Engineer: The target is the ribonuclease P protein component from the Parcubacteria group: MKVLPRFQRLHQEKDIRKVLRFGQKRRDENLQLIFSPNPKPNSRACVIISKKIAKKAHERNKIRRQIQALLPKYLKSQPRPLDIIIRVNSQAEFKQKNFDNSLNRLWLNYGNFRSTRRH

The starting design is a 73-residue minibinder: MKELLELLRKMKKYVEENDFIKFTNTLIYFQWFFKMYRKKGKITDKEYEELKKEAEKYVKEAKKRQKEAKLNQ

Structure prediction before any mutation:
């Protein structure tokens, strides 16, 4: 399965902007993941790669396919639908193994669950 | 309030099962509704603190169990 099926693609600009603005964010050296609940019956994903990272479209599509090939195990296990943005960082090493490690670490990184910030 | 309690119940279930992908999904939904209910005034300050403490307990347990699962590989 080299690309996501259409029902799992987050592609509308309105929906992407909402996730970017209001989503929960996690980041490491390779990727940023942004998660948001969605009202659709299925979880959806989008891989964002800027032209600053890879100028040629075929280079961006290669990176996109590498990341998309890793997503099915996460997307099929979602009991409630999520919209997920995977943003490639400018300092990323473009190997599927590195993307795999980052996805696992970031998807399972719960961070500090804090409601207030007082110091 | 029923939805937040159900999400907490599911968080407990998934952490006990070591199902960390489903735990993450449930935590994201809990945080989303928790923030929304607080903003809309649908939970008291006391309820807010009680729900927060319970969620933090499950997050701490999930981190612990995740580390243990890696060591047993």
């Amino acid at each position: 399965m080299k690309v996501l099926p259409r029902f799992q693609r987050l592609h509308q600009e309105k929906d992407i902007r909402k996730v970017l603005r209001f989503g929960q964010k996690r980041r490491d050296e390779n990727l940023q993941l942004i998660f948001s609940p969605n009202p659709k019956p299925n979880s959806r994903a989008c891989v964002i790669i800027s032209k600053k990272i890879a100028k040629k479209a075929h280079e961006r599509n290669k990176i996109r396919r590498q990341i998309q090939a890793l997503l099915p195990k996460y997307l099929k296990s979602q009991p409630r639908p999520l919209d997920i943005i995977i943003r490639v960082n400018s300092q990323a090493e473009f190997k599927q193994k590195n993307f795999d490690n980052s996805l696992n670490r970031l998807w399972l990184n719960y961070g500090n669950f804090r409601s207030t910030r007082r110091h | 309030m029923k939805e937040l309690l159900e999400l907490l119940r599911k968080m407990k279930k998934y952490v006990e099962e070591n199902d960390f992908i489903k735990f993450t999904n449930t935590l994201i939904y809990f945080q989303w509704f928790f923030k929304m209910y607080r903003k809309k005034g649908k939970i008291t300050d006391k309820e807010y603190e009680e729900l927060k403490k319970e969620a933090e307990k499950y997050v701490k347990e999930a981190k612990k169990r995740q580390k243990e699962a890696k060591l047993n590989q």

Where do they meet?

Analyst: The binder's second helix lies across the target's strand residues Q24, F35 and L82, between its loop at Q78 to P81 and its stretch from W107 to F113. The first and third helices touch the flanks. All structures and binding effects here are computed, not measured, and may be mistaken.

Engineer: The first trial is E6R+L27W+F30T. Binder E6, in helix 1, grazes target R80. In helix 2, L27 rests against target Y110 and F113, and F30 against F113. Does predicted recognition improve?

Analyst: No, it worsens greatly, and no reliable pose emerges. Tryptophan may crowd the site while threonine offers less nonpolar surface, but the changes can't be separated.

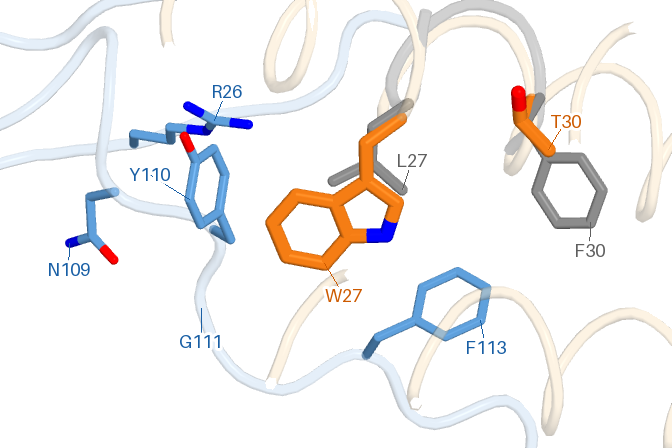
L27W and F30T overlaid on the earlier pose near target Y110 and F113, with old side chains gray, new ones orange and target residues blue. Dashes in these pictures mark polar contacts in a single prediction; only those that persist from model to model count as bonds in the text.

Engineer: Binder I28 nestles against target Q24, F35 and L82, and E56, in helix 3, touches target F113. What verdict would you give I28E+E56V?

Analyst: Very unfavourable; predicted binding falls, again without a dependable pose. Burying a charge against a largely nonpolar patch is a plausible cause, though E56V may contribute. The start remains the running best.

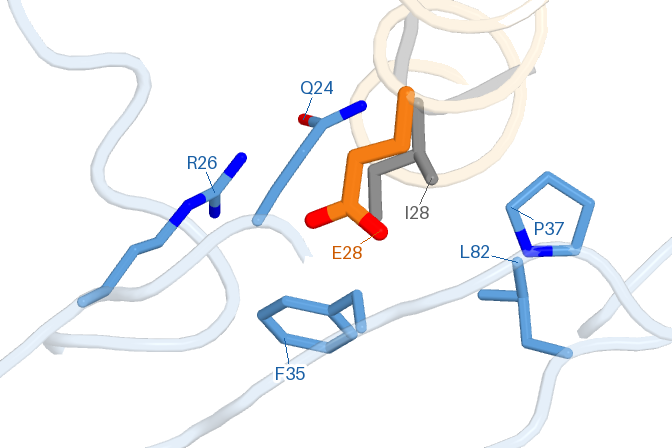
I28E overlaid on the earlier pose beside target Q24, F35 and L82.

Engineer: Binder K10 has no lasting contact, while Q31 hydrogen-bonds to target Q24 and touches F113. Is it true that K10E+Q31K would leave binding unaffected?

Analyst: No, binding is predicted to rise, and this becomes the running best. E10 forms a salt bridge with target R80. K31 trades its hydrogen bond to target Q24 for bonds to the backbone of target Y110 and N112. Either change could explain the gain.

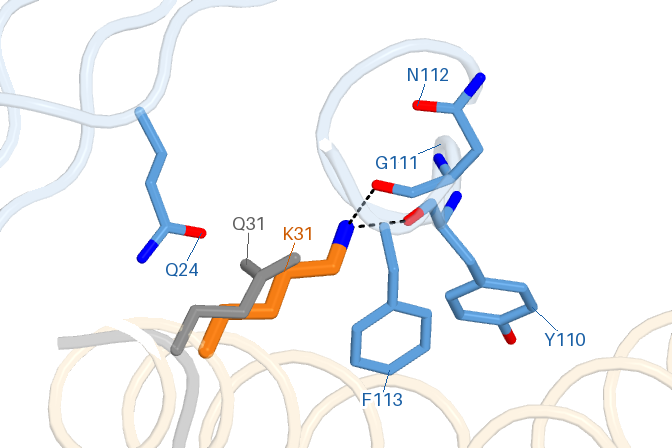
Q31K with target Q24, Y110, N112 and F113.

Engineer: Binder N25 hydrogen-bonds to target Q78 and the R80 backbone. V59 touches target Y110, and Q66 bonds to Y110 and touches L108. What's N25L+V59M+Q66Y likely to do?

Analyst: Likely diminish binding sharply. L25 leaves the target's loop and contacts its L82 and W107. M59 also reaches target F113, while Y66 keeps only L108. Losing the polar hold on the loop may matter most, but that isn't isolated.

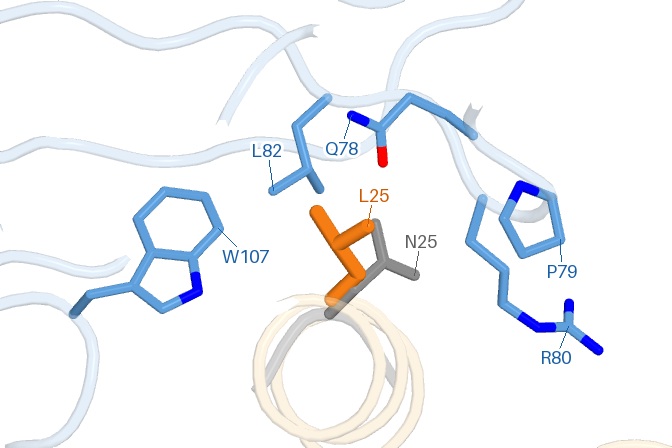
N25L with target Q78, R80, L82 and W107.

Engineer: Binder W32 leans on target P37. What does W32F do to the strength of the complex?

Analyst: Nothing notable in the prediction, so it isn't kept. Phenylalanine meets the same proline, suggesting the smaller ring suffices.

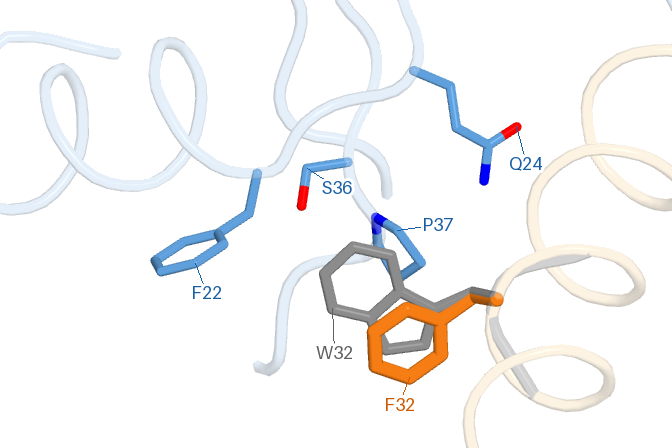
W32F beside target F22 and P37.

Engineer: Binder Y29 touches target P37, R80, P81 and L82 and bonds to the P81 backbone, while F30 touches target F113. Does Y29I+F30W give better predicted affinity than the running best?

Analyst: No, far poorer. I29 retains only target R80 and L82. W30 still meets target F113, but binder I28 and K31 lose target Q24. The altered shapes may unsettle the whole helix.

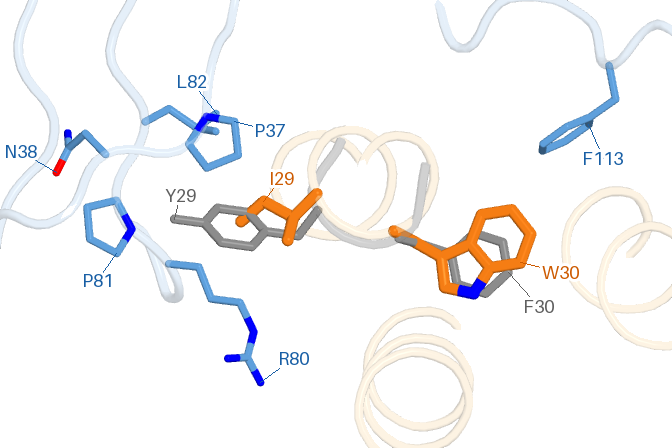
Y29I and F30W with target P37, P81, L82 and F113.

Engineer: Back at binder N25, which bonds to target Q78 and the R80 backbone, does N25T improve recognition?

Analyst: No; predicted recognition is essentially unaffected, and N25 stays. Threonine loses the backbone bond but keeps the one to target Q78 and still fits the loop. A small polar side chain seems enough.

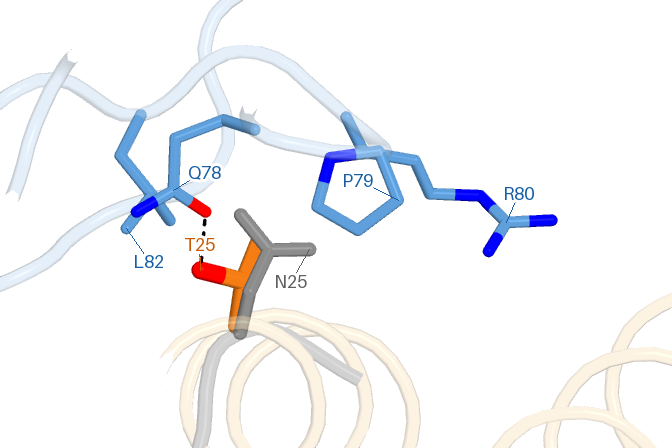
N25T with target Q78, P79, R80 and L82.

Engineer: Binder T24 touches target W107 and bonds to its backbone, T26 skims target P79 and R80, and W32 meets target P37. What's your verdict on T24N+T26I+W32F?

Analyst: Favourable; predicted binding goes up, and all three changes carry forward. N24 bonds to target R26 and touches W107 and Y110. I26 settles against target P79 and R80, and F32 keeps P37. Since W32F alone is neutral, the new hydrogen bond or isoleucine's extra nonpolar surface probably helps.

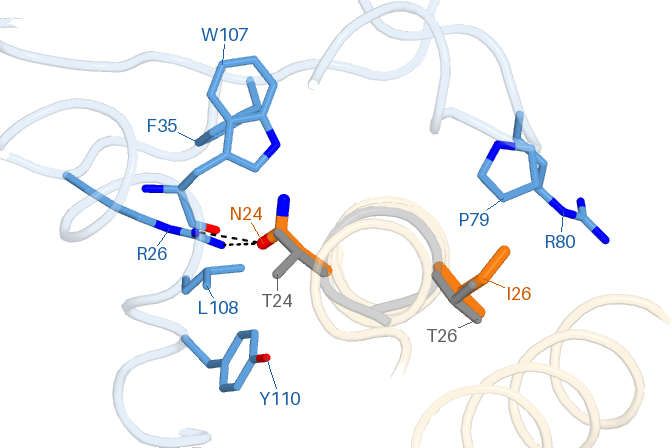
T24N and T26I with target R26, P79, R80, W107 and Y110.

Engineer: Binder K70, in helix 3, makes no persistent contact. Would K70R leave binding unaffected?

Analyst: Yes, essentially, as modelled. Arginine keeps the charge and finds no steady partner either, so K70 stays.

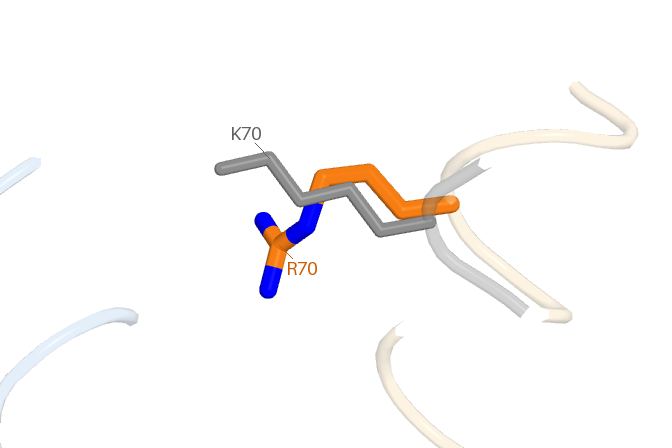
K70R, with no target residue near enough to draw.

Engineer: Binder Y29 still spans target P37 and R80 to L82, and F30 meets target F113. What's Y29R+F30L likely to do?

Analyst: Likely nothing, and it isn't adopted. R29 keeps only target R80, a like charge, and L30 hardly reaches target F113. New contacts from binder D45 to target T116 and binder Y48 to the target's R114 backbone might compensate, but the contacts don't clearly explain the tie.

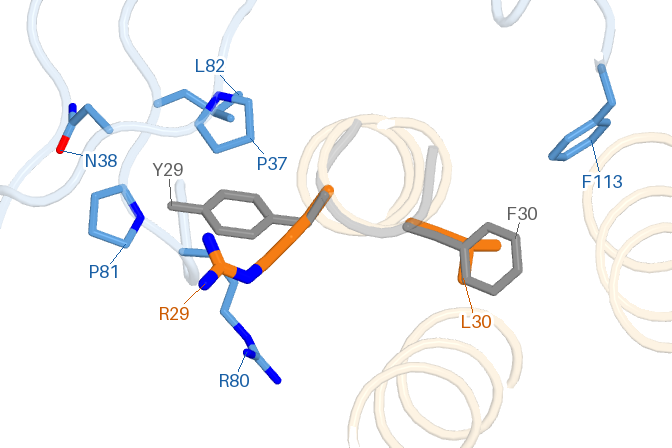
Y29R and F30L with target P37, R80 and F113.

Engineer: Binder I26 covers target P79 and R80, K31 bonds to the target's Y110 backbone, and F34 touches target F113. What does I26T+K31E+F34L do to the strength of the complex?

Analyst: It's predicted to weaken it. T26 and L34 only brush their partners, and E31 swaps the backbone bond for one to target Q24. Reduced nonpolar contact and the charge reversal could each cost something.

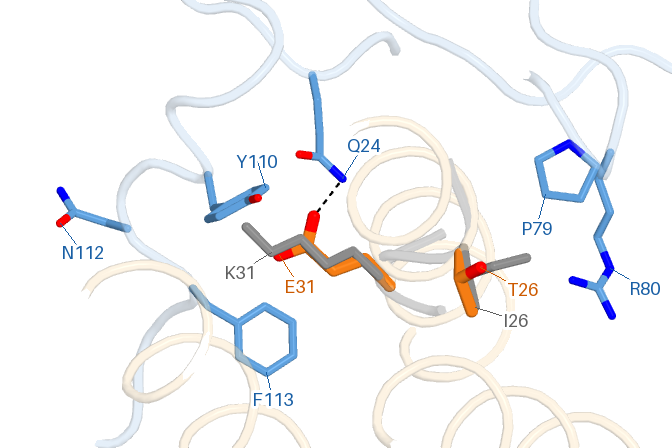
K31E and I26T with target Q24, P79, R80 and Y110.

Engineer: Binder Q66 touches target L108 and Y110 and hydrogen-bonds to both. Does Q66L give better predicted affinity than the running best?

Analyst: Yes, better, and it is carried forward. Leucine gives up those bonds and simply lies against target L108. Meanwhile binder F20 gains a backbone bond to target Y110, and binder K22 reaches target S77. Pairing leucine with leucine seems worth more than those exposed polar interactions.

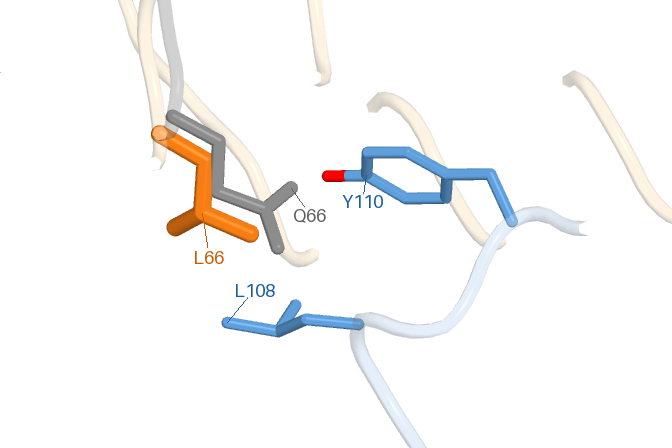
Q66L with target L108 and Y110.

Engineer: Binder K22 lies along target S77 and P79. Does K22R improve recognition?

Analyst: No; computed recognition is about the same, so K22 stays. Arginine touches the same residues, and either long side chain appears to serve.

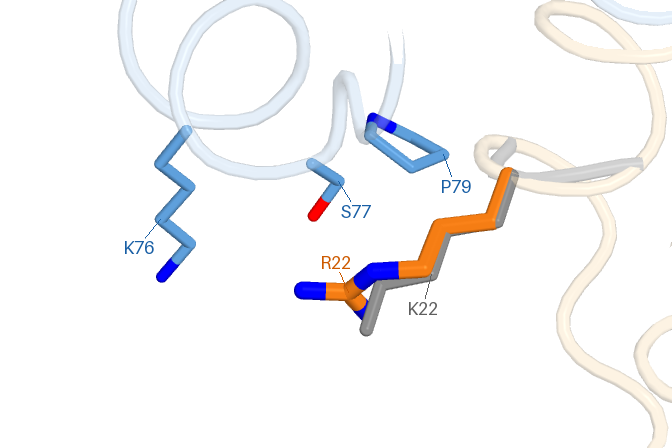
K22R with target K76, S77 and P79.

Engineer: Binder N24 bonds to target R26 and touches W107 and Y110. What verdict would you give N24Y?

Analyst: Strongly unfavourable; predicted binding goes down. Tyrosine adds contact with target F35 but loses the R26 bond. Binder F20 also loses target L108, and binder K31 ends up near the like charge of target R26. The ring is probably too bulky here.

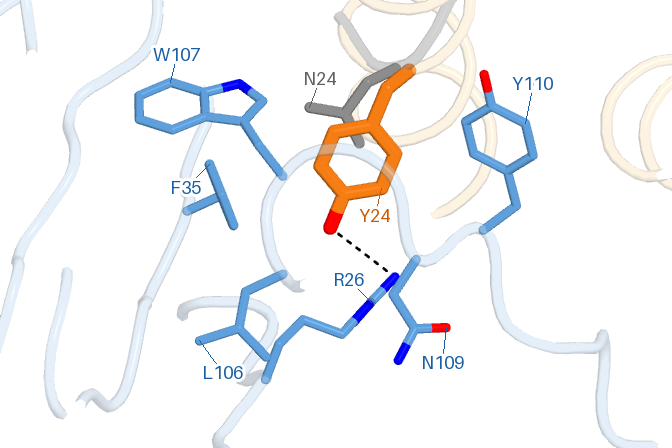
N24Y with target R26, F35, W107 and Y110.

Engineer: Binder F20 touches target L108, F23 touches target Y110, and Y29 bonds to the target's P81 backbone. Is it true that F20M+F23L+Y29R would leave binding unaffected?

Analyst: No, predicted binding would drop steeply, with no trustworthy pose. Y29R is tolerated alongside F30L, so losing the phenylalanines is the natural suspect, though the combination may be responsible.

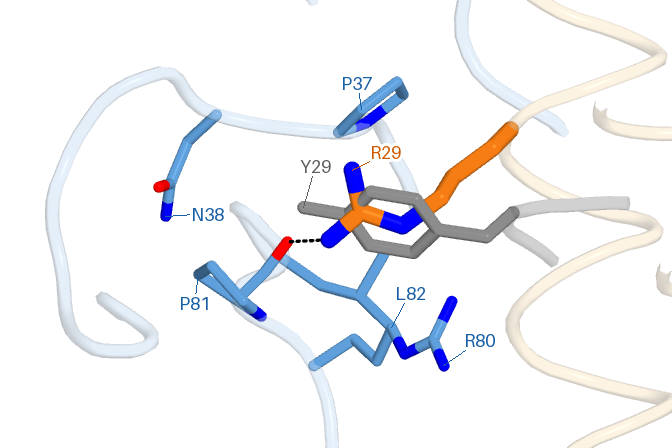
Y29R with target P37, R80 and P81.

Engineer: Binder I26 sits against target P79 and R80, and Y29 against target P37 and R80 to L82. What's I26Y+Y29M likely to do?

Analyst: Likely diminish binding greatly. Y26 keeps only target P79, and M29 loses target P81 and L82. Binder E6, L7 and E10 all lose target R80, salt bridges included. The larger ring may disturb how that arginine sits against helix 1.

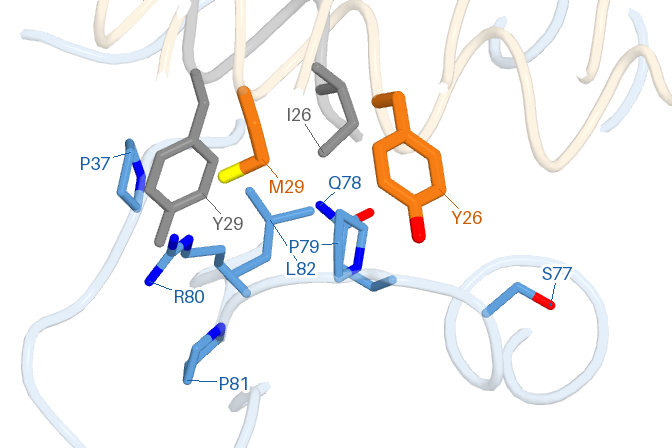
Y29M and I26Y with target P37, P79, R80 and P81.

Engineer: Binder E6 forms a salt bridge with target R80, N24 bonds to target R26, and Y29 to the target's P81 backbone. What does E6Q+N24D+Y29R do to the strength of the complex?

Analyst: It's predicted to weaken it greatly, and the pose shifts. D24 gains a salt bridge with target R26 but leaves W107 and Y110. Q6 loses target R80, while R29 puts a positive charge beside it. Less favourable charge around that arginine may contribute, though no change is isolated.

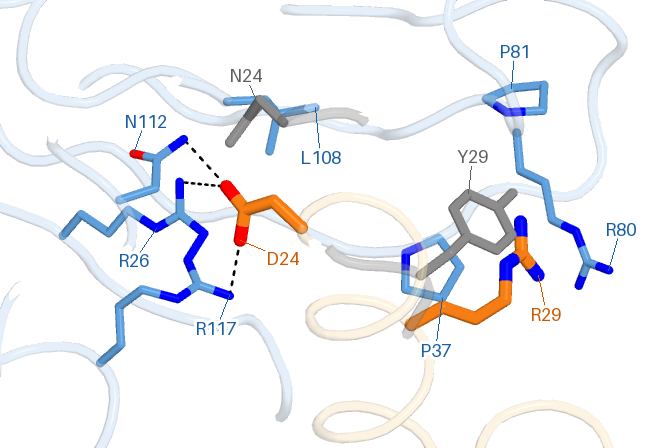
Y29R and N24D with target R26, P37, R80 and L108.

Engineer: Which design comes out best overall?

Analyst: The one carrying K10E+T24N+T26I+Q31K+W32F+Q66L, predicted to bind far better than the start, with a confidently modelled interface: MKELLELLREMKKYVEENDFIKFNNILIYFKFFFKMYRKKGKITDKEYEELKKEAEKYVKEAKKRLKEAKLNQ

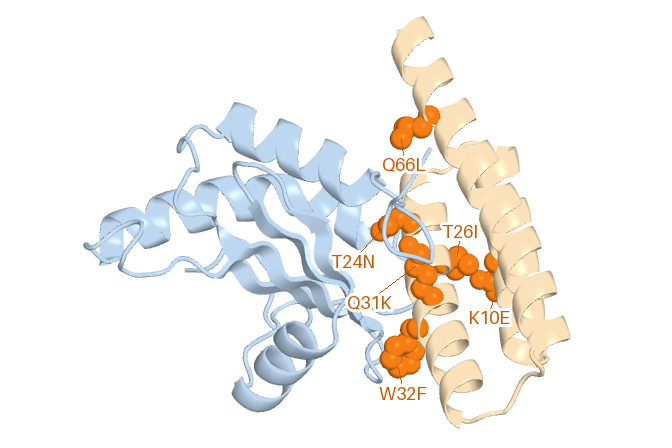
The final complex, with the target pale blue, the binder pale orange and side chains differing from the start as orange spheres.

Engineer: What does this target want from a binder?

Analyst: The predictions favor a largely nonpolar second helix with well-placed polar anchors. Binder F20, F23, L27, F30 and F34 cover target L108, Y110 and F113, while I28 meets target F35 and L82. Y29 spans target P37 and P81, though it is replaceable in one combination. Binder positions 24 and 25 suit small, uncharged polar residues, 26 isoleucine, 31 lysine and 32 either aromatic tried. On the flanks, the predictions favor glutamates at binder 6 and 10 facing target R80, and leucine at 66 against target L108.

The clearest thing to avoid is a bulky ring at binder 24. Larger rings at 26, 27 or 30, a charge at 28, leucine at 25 and removing the acid at 6 also look risky, though each is seen only alongside other changes.